Target, a bacterial mRNA interferase: MKRGDVYWINFDPPRGRRPTVVIQNDIGNEVSGTIIVAIITTALRGKSYPTDVVLPDGILPQKNSRVLAGTIITIKKEDLGDYETSLPPDIMEQIDSALRVSLALDD

Starting antibody Fv: VH: EVQLVESGGGLVQPGGSLRLSCSASGFTFDNYKMHWVRQVPGKGLVWISFTNGDEDYIAYADSVRGRFIISRDNAKNTLYLEMNNLRGEDTAVYYCARLDPHENDWGQGTLVTVSS VL: DIQLTQSPDSLAVSLGERATINCKSSQSLKLPGSKYSLLNWYQQRPGQPPRLLIHWASERSSGVPDRFSGSGFGTDFTLTITSLQAEDVAIYYCQQDLGGRWTFGQGTKLEIK

This is the structural model for those sequences.
Amino acid sequence: MKRGDVYWINFDPPRGRRPTVVIQNDIGNEVSGTIIVAIITTALRGKSYPTDVVLPDGILPQKNSRVLAGTIITIKKEDLGDYETSLPPDIMEQIDSALRVSLALDD
Amino acid sequence: EVQLVESGGGLVQPGGSLRLSCSASGFTFDNYKMHWVRQVPGKGLVWISFTNGDEDYIAYADSVRGRFIISRDNAKNTLYLEMNNLRGEDTAVYYCARLDPHENDWGQGTLVTVSS
Amino acid sequence: DIQLTQSPDSLAVSLGERATINCKSSQSLKLPGSKYSLLNWYQQRPGQPPRLLIHWASERSSGVPDRFSGSGFGTDFTLTITSLQAEDVAIYYCQQDLGGRWTFGQGTKLEIK
């Protein structure tokens, strides 16, 4: 698995089954038993935050998806579900910028 | 290291059936889409079918729909292709593969020959 | 169905020189809102299975030498091999995976002149 890969994860309610994007570095992705992900959700529900990254339609089966740079979770590798897709570098650059804001890096 | 090893190819008469297997190792098989791709000797690559990890998203090329059945056994790390009502045009090397940007791997292929 | 047409069907290039292979798609392969297209390049050496070289039209896959590069956008794509080496003798295929269907170009045979 690589940084930018999207996997489905079955979370406990109320979160349920959601796509997630791997944001951990690839050394950690290779050697660690845990993976750091950001949650992906649809834009049709709930509040929108400045650190949300809107995904273009066609990348995921769902339309109106956004990456939540404020919702970062560490999970076990064994809890990953199906691989869906990988996000290209320009989308990951937007996610990187949103993560820097969310985590107060470079300030 | 990722390895994909196909087996089950051989000579079969038109109208006959074969079942191909692909043994996978070196990755978490359950999480990934698996594909069959074929290549007529001396010709180009042609995609045949895929299945996701849970077998709830499956697709076929029009040329094989209704004749071929893709399946997997995640407990055995094995992908299958059941080929029925075989025709001369099904003669090819059959590859098992992952076809994703960061997870792209191919087996060595197994030859299927459909001949009278 | 999306058709991929490669040109030329074959070419011969001297060692150390540049090879250029083109692929044209019948439909746009753009990811909306991205500069990337869903077009891949594969190398198939004699007697071997295919190997992914380039994904998203321009990104080198892991372990692929810098002399391989991809370019293009939408419908017109190019694979460039600089400083051609003997191990680059192969058939090259473009491939797309837009819309839940995978299709390949007819292939381009590269030989040493």

The site ran from a strand and loop around target Asp82, Tyr83 and Glu84, past Pro88, to a helix carrying Pro89 and Asp90, with the Pro56 to Pro61 loop alongside. Antibody residues are labelled heavy or light and numbered sequentially along each chain; residues without a chain label belong to the target. Binding was never measured, and all structures and outcomes here were computed.

## Variant 1: heavy 32 and 53

Heavy Y32L and heavy G53Q were made together, and the predicted outcome was a steep decline in binding from the starting design. Heavy Tyr32 had hydrogen-bonded to Tyr7 and rested against Tyr7 and Tyr83, while heavy Gly53 had grazed Asp82. The variant could not be placed reliably on the target, so its contacts offered no explanation. The start remained the current lead.

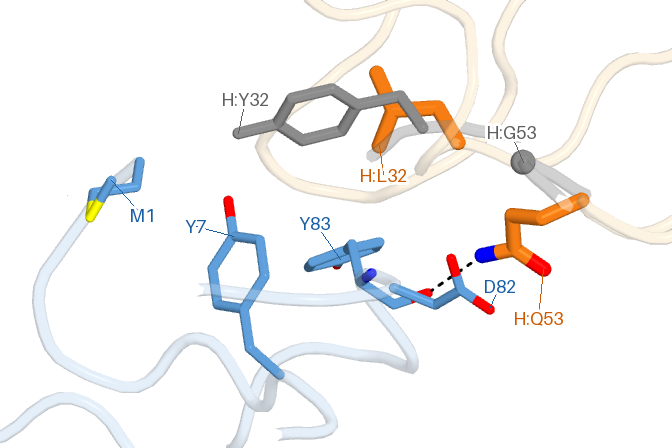
Heavy Y32L and G53Q near target Tyr7, Asp82 and Tyr83, with old side chains gray, new ones orange and target residues blue. Dashes in these pictures mark polar contacts in a single prediction; a bond that most other predictions lack is treated as absent in the text.

## Variant 2: heavy 101 and light 31

Heavy P101Y with light L31H was expected to weaken the complex. Heavy Tyr101, like the proline before it, only brushed Tyr83 and Ser86. Light His31 kept the leucine's contacts with Ile59 and Pro88, but a polar ring may suit that greasy patch less well. Heavy Tyr32 also stopped packing against Tyr7. The cost could not be assigned to either swap, and neither was kept.

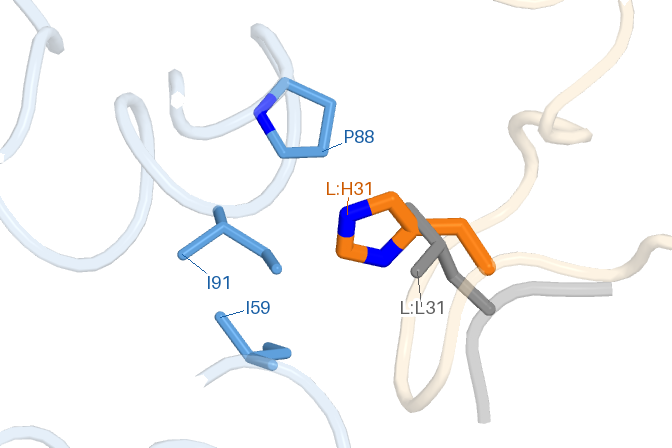
Light L31H beside target Ile59, Pro88 and Ile91.

## Variant 3: heavy 32 and light 33

After heavy Y32M and light G33R, modelled binding moved neither up nor down appreciably. Heavy Met32 still lay against Tyr83 but gave up Tyr7. Light Arg33 hydrogen-bonded to the Leu55 backbone, where glycine had only skimmed Pro56, and heavy Lys33 gained a salt bridge to Glu84. These gains may have offset the losses, and the lead did not change.

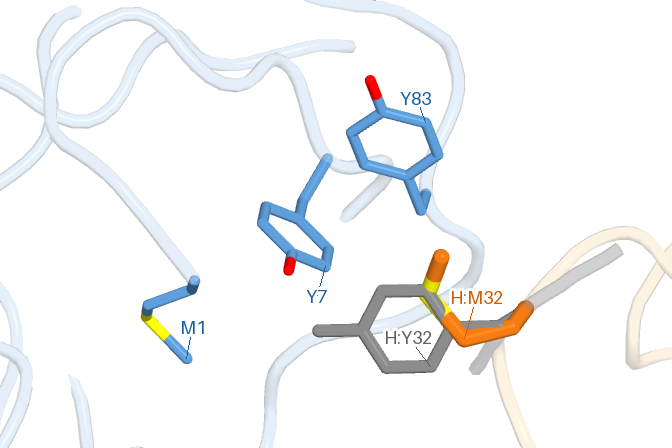
Heavy Y32M with target Met1, Tyr7 and Tyr83.

## Variant 4: heavy 32 and 53

Heavy Y32M combined with heavy G53N strongly disfavored predicted binding. No dependable complex emerged, and the pair was dropped. Methionine had been tolerated in variant 3, albeit with a different partner, so suspicion fell on replacing heavy Gly53, as in variant 1. That turn near Asp82 may need glycine's small size or backbone freedom.

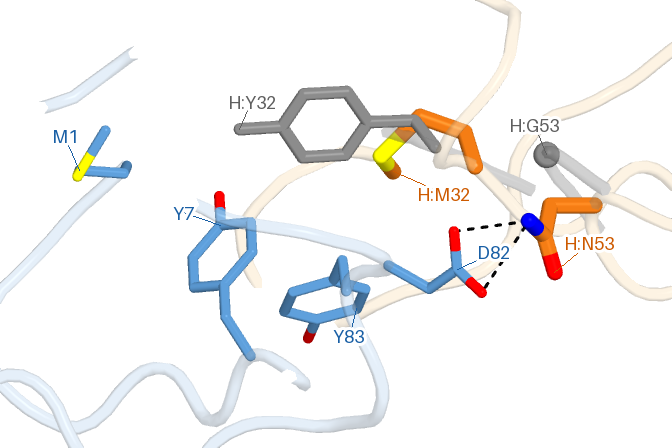
Heavy Y32M and G53N near target Tyr7, Asp82 and Tyr83.

## Variant 5: heavy 32 and light 36

The variant with heavy Y32I and light Y36H was roughly neutral for computed affinity. Heavy Ile32 lost Tyr7 and made only glancing contact with Tyr83. Light His36 covered Pro88, Pro89 and Asp90 as tyrosine had, and added a hydrogen bond to Asp90, suggesting that another flat ring could serve there. The starting design stayed in front.

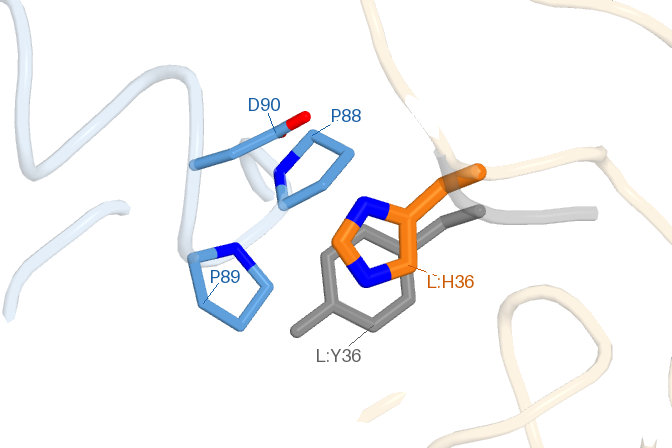
Light Y36H against target Pro88, Pro89 and Asp90.

## Variant 6: heavy 31 and light 98

Heavy N31K and light L98W were introduced, and the predicted result was an improvement. Light Leu98 had made no lasting contact, whereas the larger tryptophan reached Asp57 and Gly58, where the lack of a side chain leaves backbone open to a flat ring. Heavy Lys31 kept the asparagine's hydrogen bonds to the Leu80 and Tyr83 backbone but lost the one to Gly81.

Elsewhere, heavy Lys33 formed a salt bridge with Glu84, light Leu31 and light Pro32 settled against Pro56, and heavy Tyr32 let go of Tyr7. The tryptophan's new packing was a plausible cause of the gain, though neither swap was tested alone. Both were carried forward as the current lead.

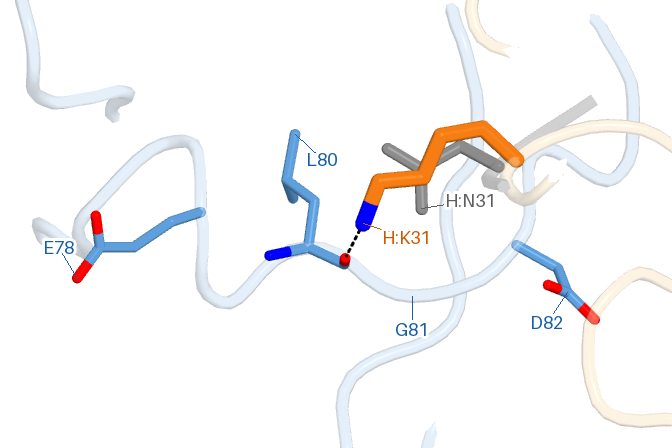
Heavy N31K beside target Leu80, Gly81 and Asp82.

## Variant 7: heavy 52

Heavy N52T was expected to loosen the complex relative to the current lead. Heavy Asn52 had hydrogen-bonded to Asp82, which the shorter, branched threonine hardly reached. A new salt bridge from heavy Asp56 to Arg17 did not make up the difference. The amide's reach to the carboxylate seemed to matter, and asparagine was retained.

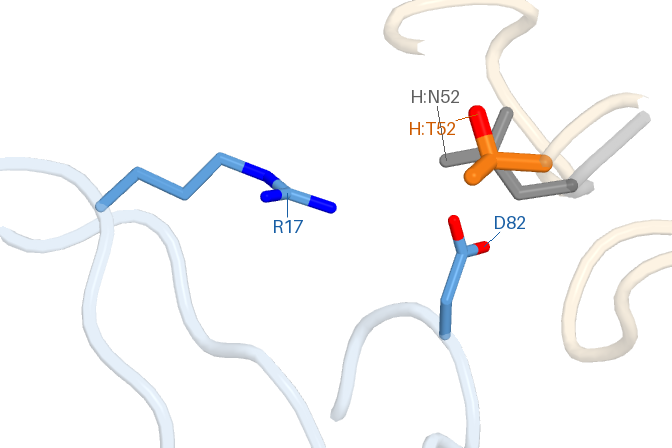
Heavy N52T near target Arg17 and Asp82.

## Variant 8: heavy 33 and light 99

With heavy K33F and light G99Y, modelled binding moved sharply downward. Heavy Lys33 had paired with Glu84, and light Gly99 had shared a backbone hydrogen bond with Gly58. The variant had no trustworthy placement and was discarded. Phenylalanine cannot form a salt bridge, and tyrosine may have crowded the close backbone approach, so either could have been responsible.

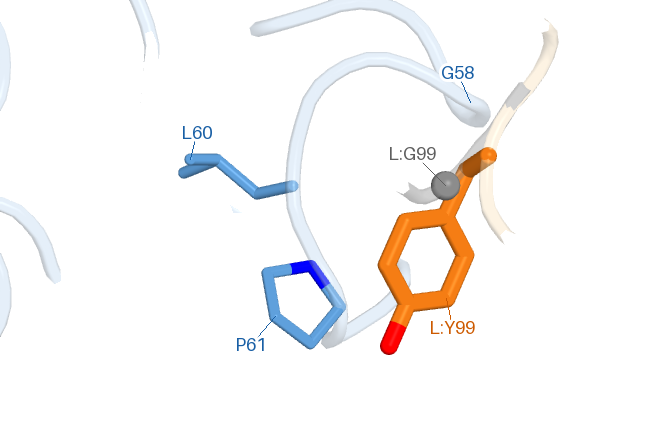
Light G99Y beside target Gly58, Leu60 and Pro61.

## Variant 9: light 34 and 35

Light S34F with light K35A was predicted to disfavor binding heavily. Light Phe34 touched more of the target than serine had, spanning Pro56, Asp90, Ile91 and Gln94, but lost the hydrogen bond to Asp90. Light Ala35 preserved the lysine's backbone bond to Asp90 while removing a positive charge near it.

The light Gly33 backbone bond to Gln94, light Leu38 packing on Gly58 and the Glu84 salt bridge also disappeared. The bulky ring may have shifted the loop, though the swaps were not separated. Neither was adopted.

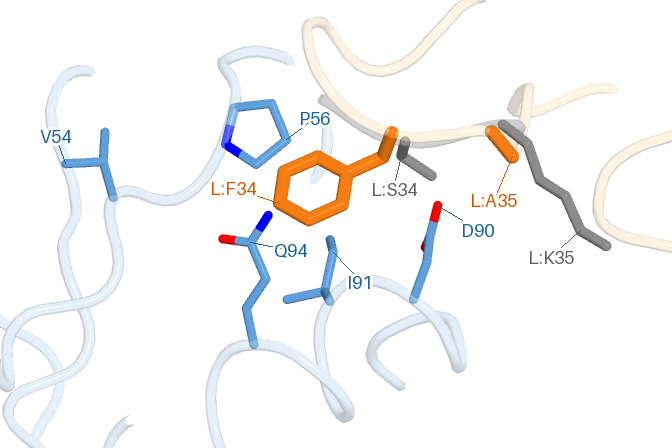
Light S34F and K35A among target Pro56, Asp90, Ile91 and Gln94.

## Variant 10: light 31

Light L31Y was an affinity-reducing swap in the prediction. Light Leu31 had sat against Pro56 and Ile59. Tyrosine kept Ile59, reached Pro88 and Ile91, and hydrogen-bonded to the Ser86 backbone, but left Pro56. As in variant 9, the Glu84 salt bridge, the Gln94 bond and light Leu38 packing were lost. Taken with the earlier histidine, this suggested that an aliphatic side chain fitted better than a ring, and leucine stayed.

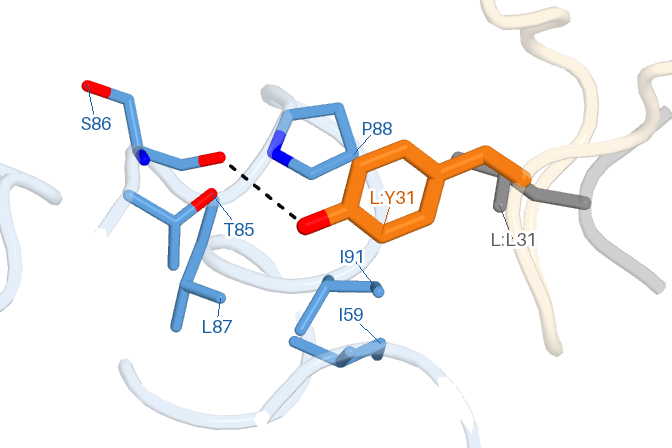
Light L31Y near target Ile59, Ser86, Pro88 and Ile91, with the old binder laid onto the new pose.

## Variant 11: heavy 54

The swap was heavy D54V, and the computed outcome was essentially no change. Heavy Asp54 had placed a negative charge close to Asp82. Valine removed it but only brushed Arg17 and Asp82, while heavy Asp56 gained a salt bridge to Arg17. Relieving the repulsion was apparently not enough by itself, and the current lead stood.

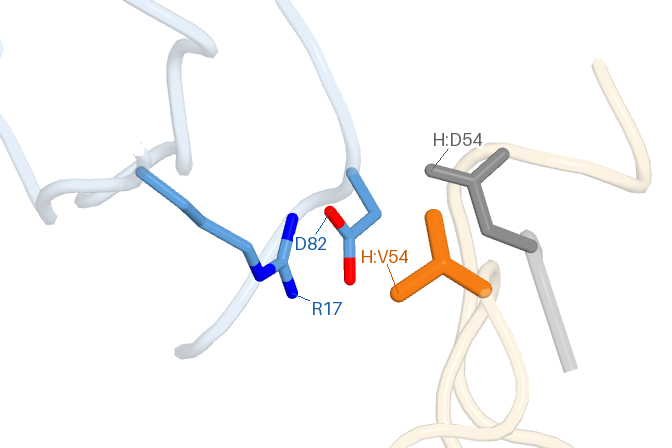
Heavy D54V near target Arg17 and Asp82.

## Variant 12: light 36

Light Y36T was expected to weaken the complex severely. Light Tyr36 had stretched across Pro88, Pro89 and Asp90; threonine packed only against Pro88, although it hydrogen-bonded to Asp90. Light Trp98 also lost Asp57, and light Leu38 lost Gly58. Histidine had made a bond to Asp90 too while keeping the full coverage, so a ring over the prolines seemed to be what counted. Tyrosine was kept.

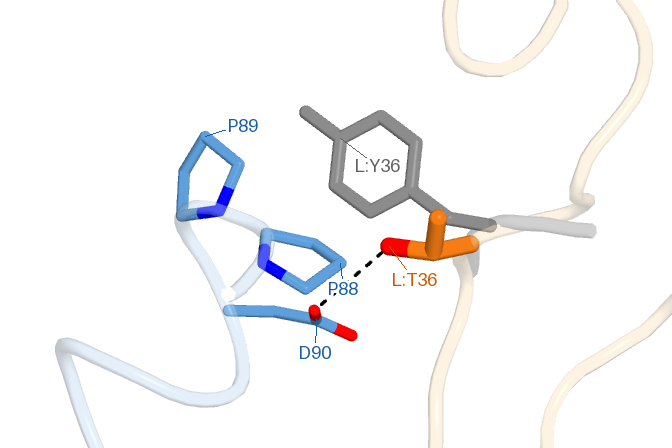
Light Y36T against target Pro88, Pro89 and Asp90.

## Variant 13: heavy 54 and 99

Following heavy D54E and heavy L99A, predicted binding stayed about level with the current lead. Heavy Glu54 packed against Asp82 and bonded to it through its own backbone, but, like aspartate, held a negative charge beside it. Heavy Ala99 just grazed Tyr83, where leucine had made no stable contact. The added contacts may have been offset as light Pro32 left Pro56 and light Trp56 left Ser86. The pair was not taken forward.

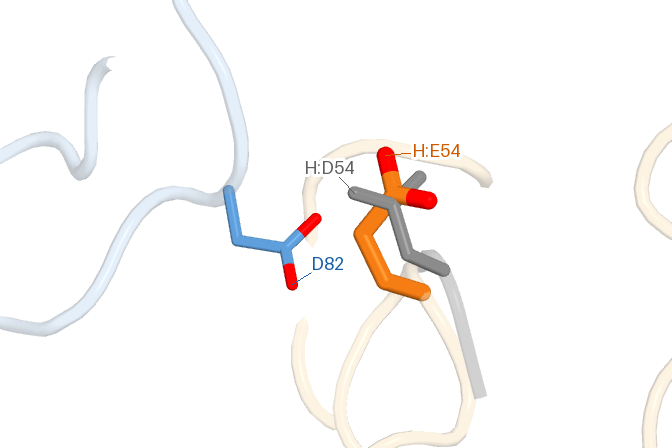
Heavy D54E beside target Asp82.

## Variant 14: heavy 32 and 54

Heavy Y32F together with heavy D54S favored binding in the model. Heavy Phe32 lay against Tyr83 as before, and the hydroxyl it lacked had already stopped bonding to Tyr7 in the lead. Heavy Ser54 removed the like charge and hydrogen-bonded to Asp82 through both side chain and backbone. Heavy Asp100 also gained a hydrogen bond to Tyr83.

Unlike valine or glutamate, serine was both uncharged and a hydrogen-bond donor, which could explain the gain, though the phenylalanine may have contributed. This variant became the current lead.

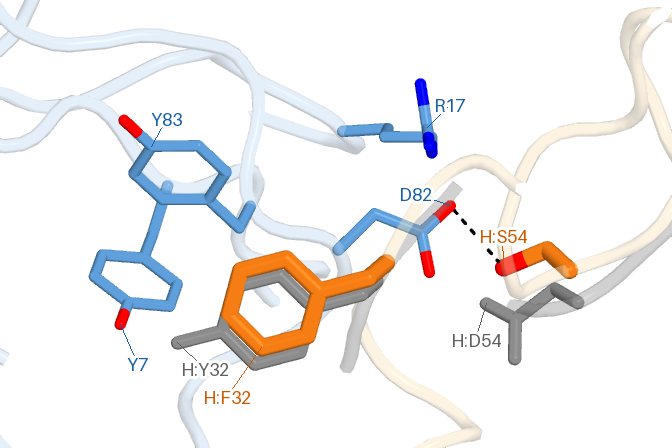
Heavy D54S and Y32F with target Tyr7, Arg17, Asp82 and Tyr83.

## Variant 15: heavy 32 and 33

The heavy F32K and heavy K33V variant greatly reduced predicted affinity. It removed both the ring against Tyr83 and the lysine that had held Glu84 by a salt bridge and a bond to its backbone. No credible docking resulted, and the lead was unchanged. Variant 8 had behaved likewise, hinting that heavy Lys33 mattered, but each time a second swap clouded the reading.

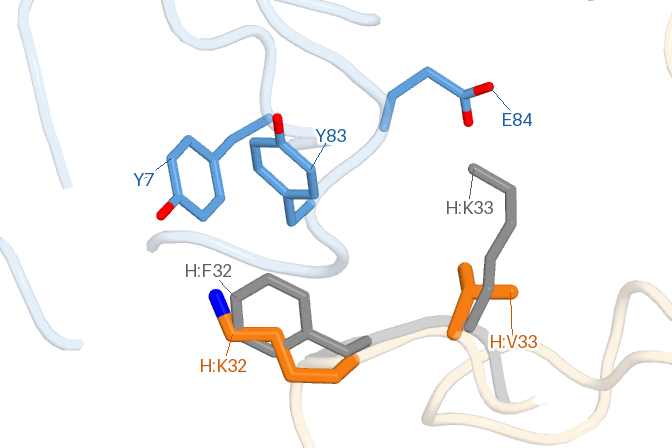
Heavy K33V and F32K near target Tyr7, Tyr83 and Glu84, with the variant laid onto the earlier design's pose.

## Variant 16: light 32

Light P32V was made alone, and the predicted outcome was an improvement. Proline had lightly touched Pro56 and Asp57, valine brushed only Pro56, and heavy Asp100 lost its hydrogen bond to Tyr83. The contacts did not explain the gain, though freeing the loop from proline's constraint may have helped. The swap was kept.

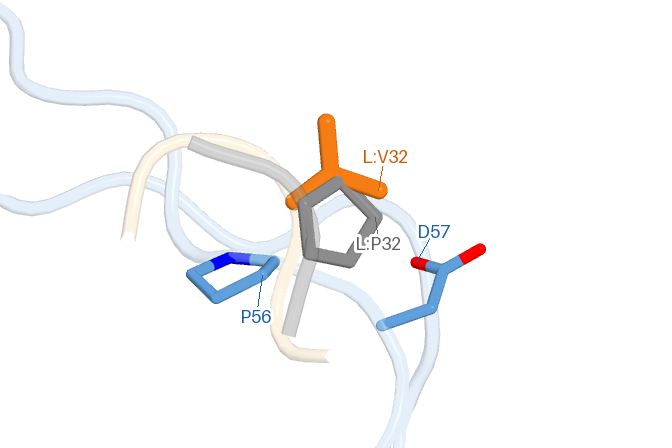
Light P32V near target Pro56 and Asp57.

## The resulting design

Variant 16 was the best overall, with a confidently modelled interface and far better predicted binding than the start. It carried heavy N31K, Y32F and D54S, and light P32V and L98W.

Final Fv: VH: EVQLVESGGGLVQPGGSLRLSCSASGFTFDKFKMHWVRQVPGKGLVWISFTNGSEDYIAYADSVRGRFIISRDNAKNTLYLEMNNLRGEDTAVYYCARLDPHENDWGQGTLVTVSS VL: DIQLTQSPDSLAVSLGERATINCKSSQSLKLVGSKYSLLNWYQQRPGQPPRLLIHWASERSSGVPDRFSGSGFGTDFTLTITSLQAEDVAIYYCQQDWGGRWTFGQGTKLEIK

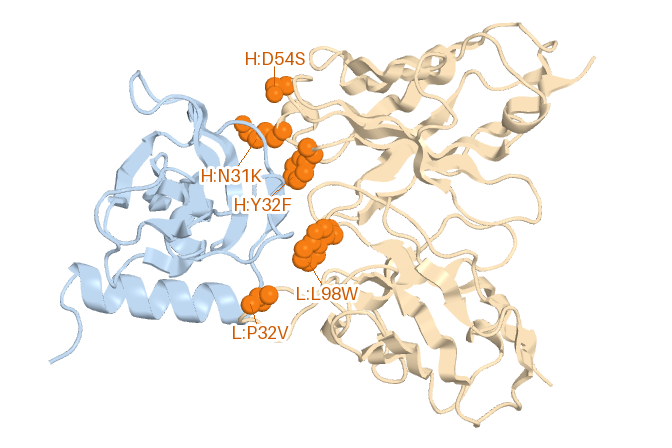
The whole final complex, with the target pale blue, the binder pale orange and side chains that differ from the start as orange spheres.

## What the target wanted

Along Asp82 to Glu84, the predictions favored uncharged hydrogen-bond donors facing Asp82 (heavy Asn52 and Ser54), a hydrophobic side chain against Tyr83 (heavy Phe32) and a positive charge for Glu84 (heavy Lys33). Bonding to Tyr7 appeared dispensable.

On the light chain, they favored a ring over Pro88 and Pro89 at position 36, accompanied by light Trp56, which was never varied. They also favored aliphatic light Leu31 against Pro56 and Ile59, small polar light Ser34 at Asp90, light Trp98 over Asp57 and Gly58, and valine rather than proline at light 32.

The clearest things to avoid, each predicted to cost binding on its own, were threonine at heavy 52 or light 36 and tyrosine at light 31. Evidence from paired swaps also argued against replacing heavy Lys33, heavy Gly53 or light Gly99, and against bulk at light 34.